# Design review: a nanobody against a DUF6602 domain-containing protein

The target was a DUF6602 domain-containing protein from Pseudomonadota, possibly a single domain of it: MTKRSTRSSSQVFKRVLEQASERLRLDAGAAENLQHRGLRGNERANALREFLANHLPRVFEVGNGEAIDFRDDRSGELDLFIFDRATAAALQTSSESALIPAEALYAVIEVKTKLTQEELDKSTAAAAKLRRLKPFKKAFVAARTGGRASFSRCRCPYFVFAYETNLAEEDWASKEYRRIYNAADKMGVAIDVVDRVIVLNRGIILPNKRQSLLEEDSDGIFLEFYLHLINFLMRERGRRPVIDWTAYTSRKKWKTISKH

The starting nanobody, numbered sequentially along its chain, was: QVQLQESGGGLVQPGGSLRLSCAASGRTYFSGDMGWFRQAPGKGREFVASIDLTSGSTDYTDSVKGRFTISRDNAKNTMYLQMNNLKPEDTATYYCARAEGDPLDDPPGVFNHWGQGTQVTVSS

Co-folded model of the target and the binder:
């Protein structure tokens, strides 16, 4: 006789997110049935973008385009990114893309229909290029309160979010980790320039820890991804200093007004 | 778990060079930041240089730019600080430090592992 497990978490919250995950999968499935084999990545990014736009904390917005730092270094085109609109000014905006300061960039999500070695190679190259940006010019010193000074660095995770993979289910985590390693090795970069690899019908891989979450329920995988993203966004916003916009331009000399 | 061991300090004349090494031991593959800090007698510990282990991006305090170079040998799990054109004001105990953590876990921006330090003295 099997005992029913007792739940200790919000059922309404879980149900809402599961319904959103199912809608994402249905939209992906419908697109494949419409004579077009798989949508281009930007179509799938649009579906996830709409979900995030409706379910992120209001201070965060989703966009596409590029990030730039004070040196005019650029990230390259980003299909989907999350930025803090309250602390950022768009330096250049069009109806199709934005240019934002790296200080406002919080996360990048590369959306893939089907994950392959080639797609991981591309994502790894893009992640490496993003990591060259220097938001805040350098690592920033956290304010001293009650003790020791600490040093912080702006953190912008790079996610690979795929609906499917061309790897079989058997031993998927080990095989996918090997592909992540191969992509990083080809580029001569650390394995964790991509912070997370999500395959919606397999699980999540943490390259820096050589760990995986295996889950047969796609709603569970999506929930884990989303909750970790939300926790990161709120914590990181509390860490970052106020942006000094004069870093982007030449300082002007101000004159003291004469008493007469 | 993770232990940091500095070496390479010593006495050198002004204008000379030293290379500091920081060997990391322990089982964990390292990501995050590593850095060098220094503390002169009677002063607080100050930032010298850092390297982002993921991207290779480096940062330096203004007083050492162009003279000091931080680097890492991934195969040996060792970080280096090449110090050229040394000046008397560079005299200090130099500490290797590491900030651990996954950006999606609890915030890891704090240097939370420290070596015991190595003395660098620049004098005539």
């Amino acid at each position: 006789m099997t005992k029913r497990s007792t739940r200790s978490s919000s059922q309404v919250f879980k149900r809402v997110l599961e319904q959103a995950s199912e809608r994402l999968r249905l939209d992906a499935g419908a697109a494949e049935n419409l004579q077009h084999r798989g949508l281009r990545g930007n179509e799938r990014a649009n579906a996830l973008r709409e979900f995030l736009a409706n379910h992120l904390p209001r201070v965060f917005e989703v966009g596409n385009g590029e990030a730039i730092d004070f040196r005019d270094d650029r990230s390259g085109e980003l299909d989907l990114f999350i930025f803090d609109r309250a602390t950022a000014a768009a330096l250049q905006t069009s109806s199709e893309s934005a240019l934002i300061p790296a200080e406002a960039l919080y996360a990048v999500i590369e959306v893939k229909t089907k994950l392959t070695q080639e797609e991981l190679d591309k994502s790894t190259a893009a992640a490496a290029k993003l990591r060259r940006l220097k938001p805040f010019k350098k690592a920033f010193v956290a304010a001293r309160t009650g003790g020791r000074a600490s040093f912080s660095r702006c953190r912008c995770p790079y996610f690979v979010f795929a609906y499917e993979t061309n790897l079989a289910e058997e031993d998927w985590a080990s095989k996918e980790y090997r592909r992540i390693y191969n992509a990083a090795d080809k580029m001569g970069v650390a394995i964790d320039v991509v912070d997370r690899v999500i395959v919606l019908n397999r699980g999540i891989i943490l390259p820096n820890k050589r760990q995986s979450l295996l889950e047969e329920d796609s709603d569970g995988i999506f929930l884990e991804f989303y909750l970790h993203l939300i926790n990161f966004l709120m914590r990181e916003r509390g860490r970052r200093p106020v942006i000094d916009w004069t870093a982007y331009t030449s300082r002007k000399k101000w004159k003291t007004i004469s008493k007469h | 778990q993770v232990q940091l061991q500095e070496s390479g300090g010593g006495l050198v004349q002004p204008g000379g060079s030293l290379r500091l090494s920081c060997a990391a031991s322990g089982r964990t593959y390292f990501s995050g930041d590593m850095g060098w800090f220094r503390q002169a007698p009677g002063k607080g510990r100050e930032f010298v240089a850092s390297i982002d282990l993921t991207s290779g991006s480096t940062d330096y305090t203004d007083s050492v730019k162009g003279r000091f170079t931080i680097s890492r040998d991934n195969a040996k799990n060792t970080m280096y600080l090449q110090m050229n054109n040394l000046k008397p004001e560079d005299t200090a105990t130099y500490y290797c430090a590491r900030a651990e953590g996954d950006p999606l876990d609890d915030p890891p921006g704090v240097f939370n592992h420290w070596g015991q330090g190595t003395q660098v003295t620049v004098s005539s």

All structures and outcomes here were computed rather than measured, so every effect on binding should be read as a prediction.

## CDR1 and CDR2

The first variant changed binder serine 31 to histidine in CDR1 and serine 50 to glutamate in CDR2. Ser31 had hydrogen-bonded to target Asp192, and Ser50 to target Arg153. Our model suggested that the pair hindered recognition of the target, so the starting design stayed. No reliable pose emerged. Either site may have lacked room for a longer side chain, but the two effects could not be separated.

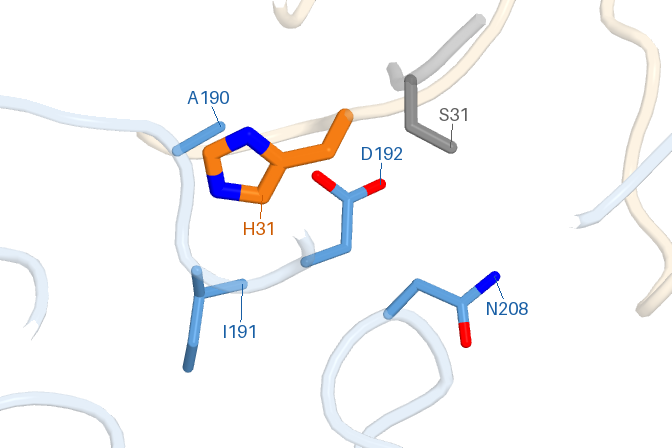
Binder serine 31 (gray) to histidine (orange), with target Ala190, Ile191, Asp192 and Asn208 in blue. Each close-up shows one of several predicted models, with close polar atoms joined by dashes; the text goes by what most predictions agree on, which may be fewer bonds.

The next variant changed binder serine 31 to tyrosine and threonine 54 to tryptophan. Ser31 had bonded to target Asp192, while Thr54 in CDR2 had hydrogen-bonded to target Arg131 and rested against it and Val193. This variant showed reduced predicted binding relative to the start and was set aside. It could not be placed with confidence either. Losing the small hydroxyl side chain at position 31 was a plausible common cause, though never tested alone.

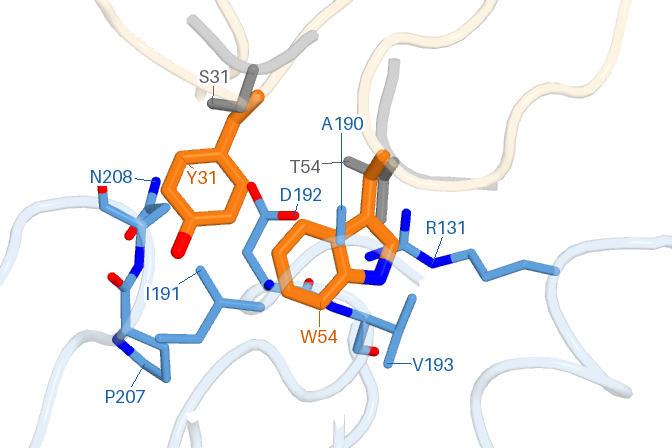
Binder serine 31 to tyrosine and threonine 54 to tryptophan, laid onto the earlier pose, with target residues including Arg131, Asp192 and Val193.

Binder tyrosine 29 to glycine in CDR1 was then combined with glycine 56 to arginine in CDR2. Tyr29 had only grazed target Ala190, and Gly56 had no consistent partner. Under these changes, predicted affinity moved sharply upward, and the variant became the best design so far.

Gly29 formed a backbone-to-backbone hydrogen bond with target Ile191. Binder Phe30 settled against target Ile191 and Asp192, and binder Arg27 bonded to the backbone of target Asn208. In exchange, binder Thr54 lost its bond to target Arg131 and its contact with Val193, and binder Ser55 left Arg131. Removing the ring may have let CDR1 approach more closely. Arg56 made no lasting contact, but neither change could be credited alone.

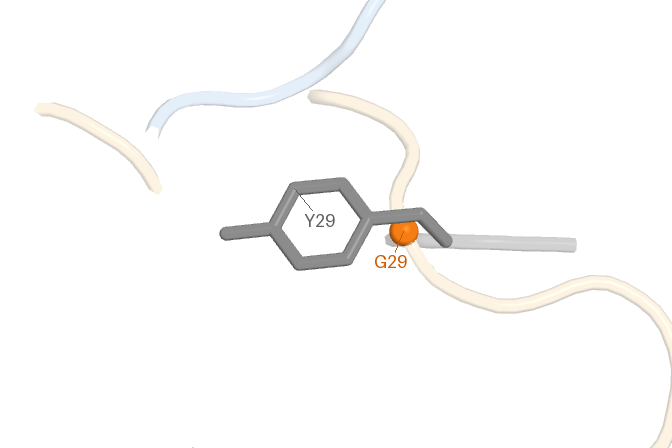
Binder tyrosine 29 to glycine, with the old binder laid onto the new pose and no target residue close enough to draw.

With both changes carried forward, binder phenylalanine 30 was changed to valine. Its ring had lain against target Ile191, Asp192 and Asn208. Our model suggested that this hindered recognition, and Phe30 was kept. Valine reached only Asn208, probably being too short to cover the same surface. In CDR3, binder Asp102 gained a hydrogen bond to target Asn208 and binder Pro103 met target Phe232, while binder Leu104 lost target His228.

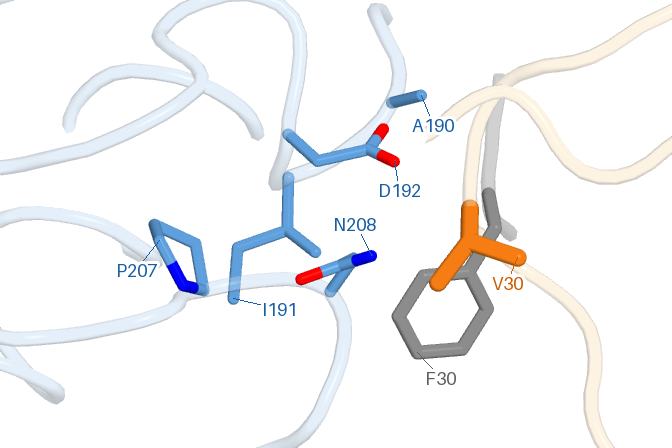
Binder phenylalanine 30 to valine, with target residues including Ile191, Asp192 and Asn208.

## Around target Arg153 and its flanks

Binder aspartate 52, a CDR2 residue resting against target Arg153, was changed to glutamate. The variant showed essentially unchanged predicted binding and was not adopted. Glu52 kept the Arg153 contact and added a salt bridge to target Arg131. The site appeared to accept either acid, with the new bridge perhaps offset by the cost of ordering a longer side chain.

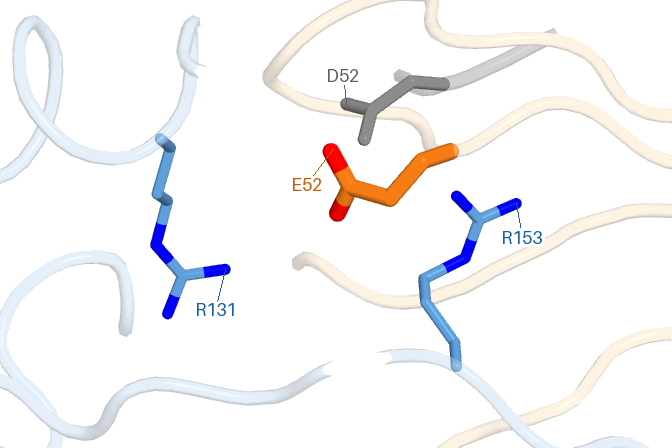
Binder aspartate 52 to glutamate, with target Arg131 and Arg153.

Another variant changed binder aspartate 33 to glutamate and aspartate 52 to lysine. Both aspartates had touched target Arg153, and Asp33 in CDR1 had formed a salt bridge with it. Under this pair, predicted affinity fell far below that of the best design so far. There was no dependable pose to inspect. Lysine may have been repelled by the target's arginines, and the longer acid at position 33 may have fitted the bridge poorly.

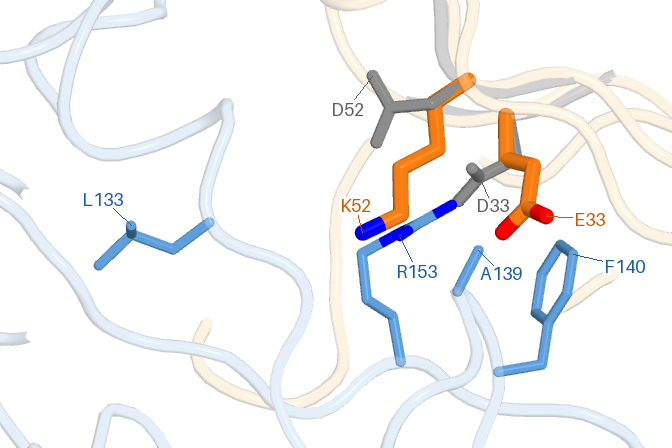
Binder aspartate 33 to glutamate and aspartate 52 to lysine, laid onto the earlier pose, with target Leu133, Ala139, Phe140 and Arg153.

Binder phenylalanine 30 to threonine was paired with aspartate 59 to leucine. Phe30 had covered target Ile191, Asp192 and Asn208. Asp59 in CDR2 had touched target Lys138 and Ala139, hydrogen-bonding to the latter's backbone. Our model suggested that the pair strongly hindered recognition, and it was dropped. The binder's placement was uncertain. Threonine, like valine, probably could not replace the ring, and a leucine side chain cannot form hydrogen bonds, so both may have contributed.

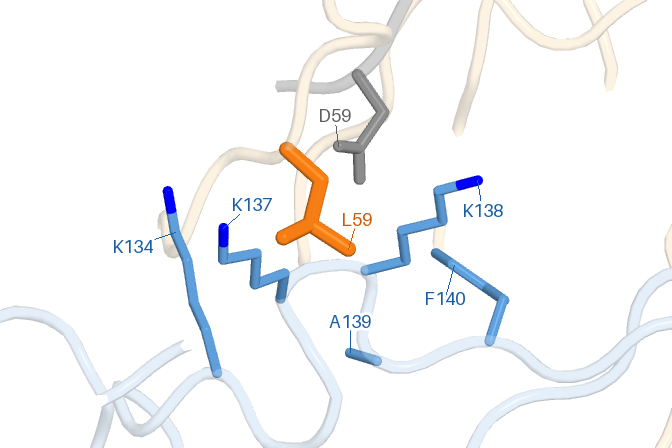
Binder aspartate 59 to leucine, with target residues including Lys134, Lys138 and Ala139.

## CDR2 and CDR3

Binder aspartate 52 to glutamine came with proline 103 to lysine. Asp52 had leaned on target Arg153, and Pro103 in CDR3 on target Arg155, Pro157 and Asp195. The variant showed greatly reduced predicted binding and was not kept.

Gln52 scarcely reached Arg153, and binder Thr54 lost contact with target Arg131. Lys103 retained proline's partners, bonded through its backbone to Arg155 and formed a salt bridge with Asp195, but lay near the positive Arg131. Removing an acid and adding a base probably suited this arginine-rich surface poorly, and losing proline may also have loosened the loop.

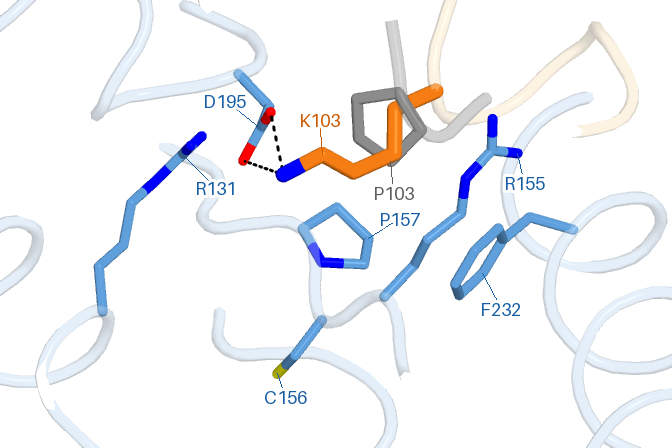
Binder proline 103 to lysine, with target residues including Arg131, Arg155, Pro157 and Asp195.

Binder asparagine 112, a CDR3 residue with no persistent target contact, was changed to aspartate. Under this change, predicted affinity moved upward, and the variant became the best design so far. Asp112 had no regular partner either, but binder Asp33 gained a salt bridge to target Arg155, and binder Glu100 a hydrogen bond to target Asn208. The effect was presumably indirect, through loop shape or longer-range attraction to the basic surface.

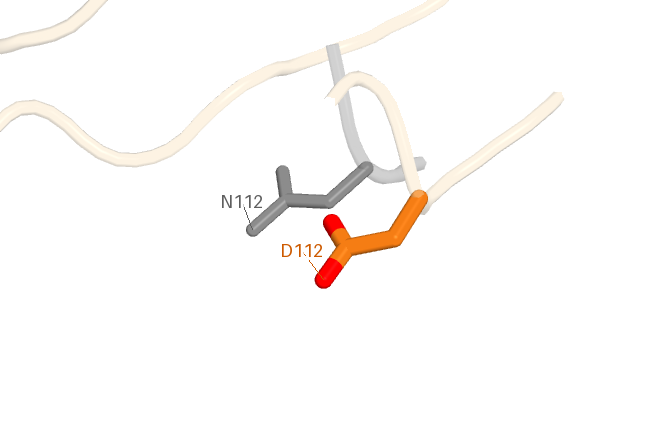
Binder asparagine 112 to aspartate, with no target residue close enough to draw.

With Asp112 carried forward, binder serine 55 in CDR2 was changed to threonine. The serine had sat against target Arg132. Our model suggested that this did not appreciably affect recognition, and serine stayed. Thr55 touched target Arg131 instead, while binder Arg27 lost a hydrogen bond to target Asn208 and binder Asp59 lost its packing against target Ala139. The position seemed to tolerate an extra methyl group without benefiting from it.

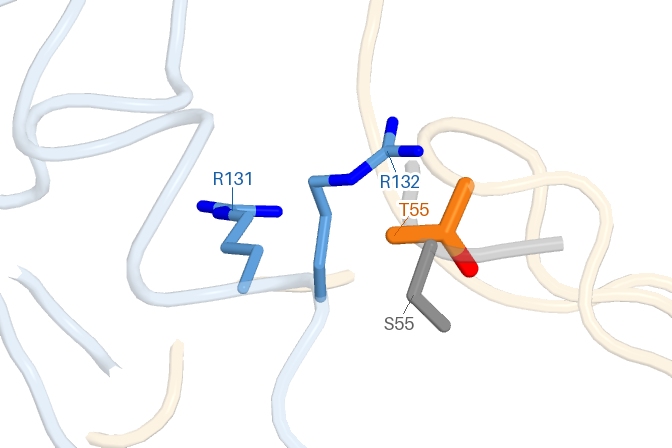
Binder serine 55 to threonine, with target Arg131 and Arg132.

Binder serine 50 to leucine was combined with proline 103 to glutamate. Ser50 by then only brushed target Arg153, while Pro103 lay against target Arg155, Pro157 and Asp195. The variant showed much weaker predicted binding than the best design so far.

Leu50 met target Phe151. Glu103 formed a salt bridge with Arg155 and a backbone hydrogen bond to target Arg235, but left Pro157 and Asp195. Although binder Asp102 and Asp105 gained polar contacts, CDR1 lost interactions with target Arg155, Asn208 and Arg210, and binder Lys65 came near the like-charged target Lys138. Since both charges at position 103 accompanied large losses, proline's shape may have mattered, though neither replacement was tested alone.

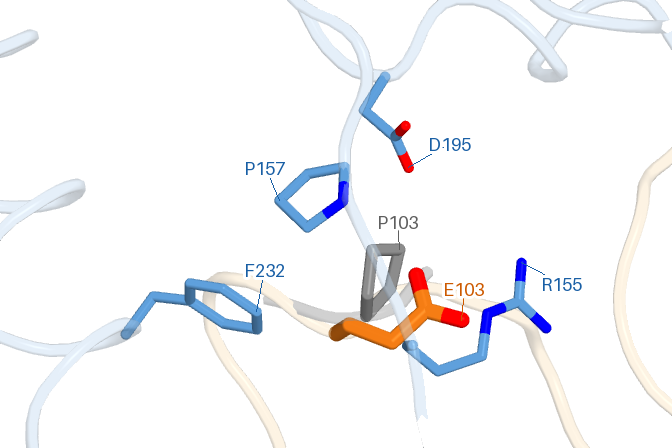
Binder proline 103 to glutamate, with target Arg155, Pro157, Asp195 and Phe232.

## Along the CDR3 loop

Binder glycine 101, in slight contact with target Arg131, Arg155, Asp195 and Asn208, was changed to alanine. Under this change, predicted affinity moved downward, and glycine was retained. Ala101 made a backbone hydrogen bond to Arg155, and binder Asp102 bonded to Asn208. However, binder Arg27 and Glu100 lost bonds to Asn208, and binder Phe30 left target Arg210. The methyl group may have restricted the loop and displaced its neighbors.

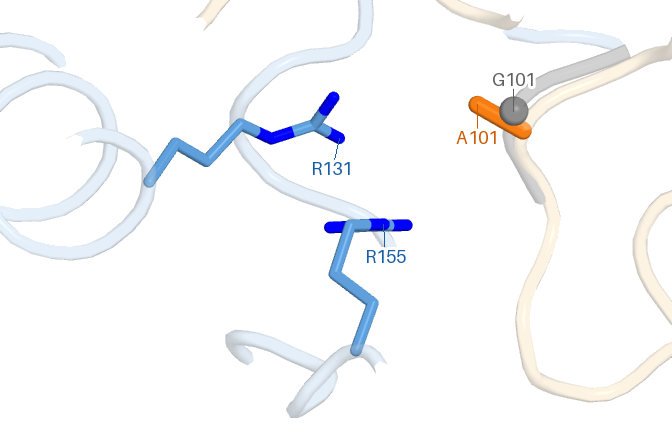
Binder glycine 101 to alanine, with target Arg131 and Arg155.

Binder aspartate 102 was changed to glutamate. It had formed salt bridges with target Arg196 and Lys209, touched Asn208 and sat near the like-charged Asp195. Our model suggested that the change hindered recognition, so aspartate stayed. Glu102 kept the Arg196 bridge and the Asn208 contact but merely touched Lys209. Binder Phe30 lost target Arg210, while binder Ser50 and Pro108 gained contacts with target Arg153 and Arg155, respectively. The shorter acid probably fitted better between its basic partners.

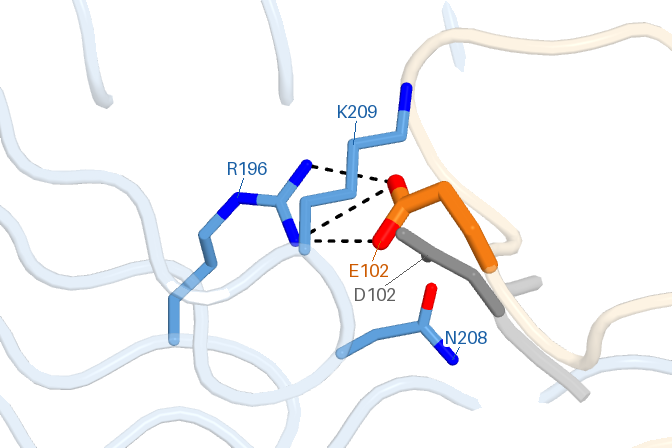
Binder aspartate 102 to glutamate, with target Arg196, Asn208 and Lys209.

Binder proline 107, which had no stable target contact, was changed to serine. The variant showed sharply reduced predicted binding and was discarded. Ser107 also lacked a partner, but binder Asp106 lost its packing against target Arg235, binder Glu100 its bond to target Asn208, and binder Phe30 its contact with target Arg210. Direct contacts at position 107 did not explain the result, so proline may have been holding CDR3 in shape.

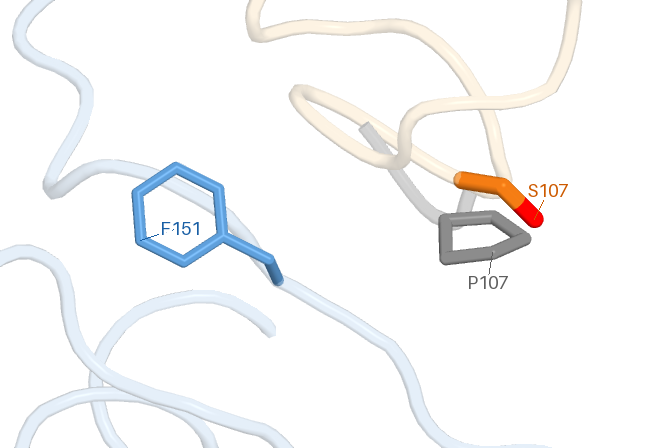
Binder proline 107 to serine, with target Phe151.

## The whole interface

The best design overall carried tyrosine 29 to glycine, glycine 56 to arginine and asparagine 112 to aspartate: QVQLQESGGGLVQPGGSLRLSCAASGRTGFSGDMGWFRQAPGKGREFVASIDLTSRSTDYTDSVKGRFTISRDNAKNTMYLQMNNLKPEDTATYYCARAEGDPLDDPPGVFDHWGQGTQVTVSS

It was predicted to bind far better than the start, with moderate confidence in its modeled interface.

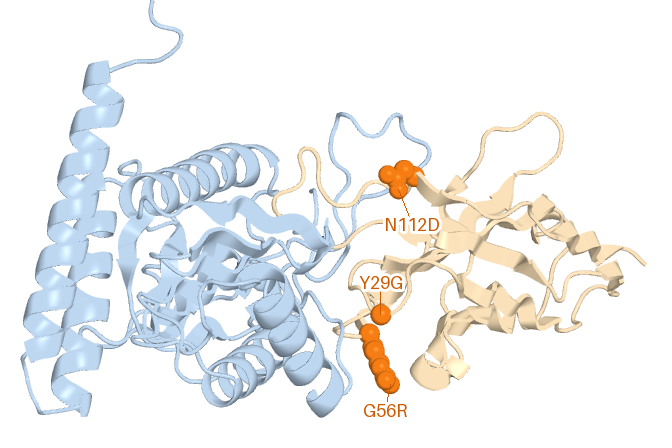
The final complex, with the target pale blue, the binder pale orange and side chains that differ from the start as orange spheres.

Against this largely basic site, the predictions favored well-placed acids. Binder Asp33 paired with target Arg153 and Arg155, and binder Asp59 with Arg153. Binder Asp102, Asp105 and Asp106 together engaged target Arg196, Lys209 and Arg235. Position 52 accepted either acid, whereas position 102 preferred aspartate. Nonpolar packing came from binder Pro103 and Leu104, the latter against target Pro157, Phe159 and Phe232, although Leu104 was never varied.

In CDR1, the favored arrangement had glycine at 29 beside the backbone of target Ile191, an aromatic ring at 30 and a small hydrogen-bonding side chain at 31 facing target Asp192. In CDR3, the predictions favored keeping Gly101, Pro107 and Asp112 despite their scant direct contact. They argued against shrinking Phe30 or lengthening Asp102 and, less certainly because the changes came in pairs, against bulk at 31 or 50, removing the acid at 52 or 59, and placing a charge at 103.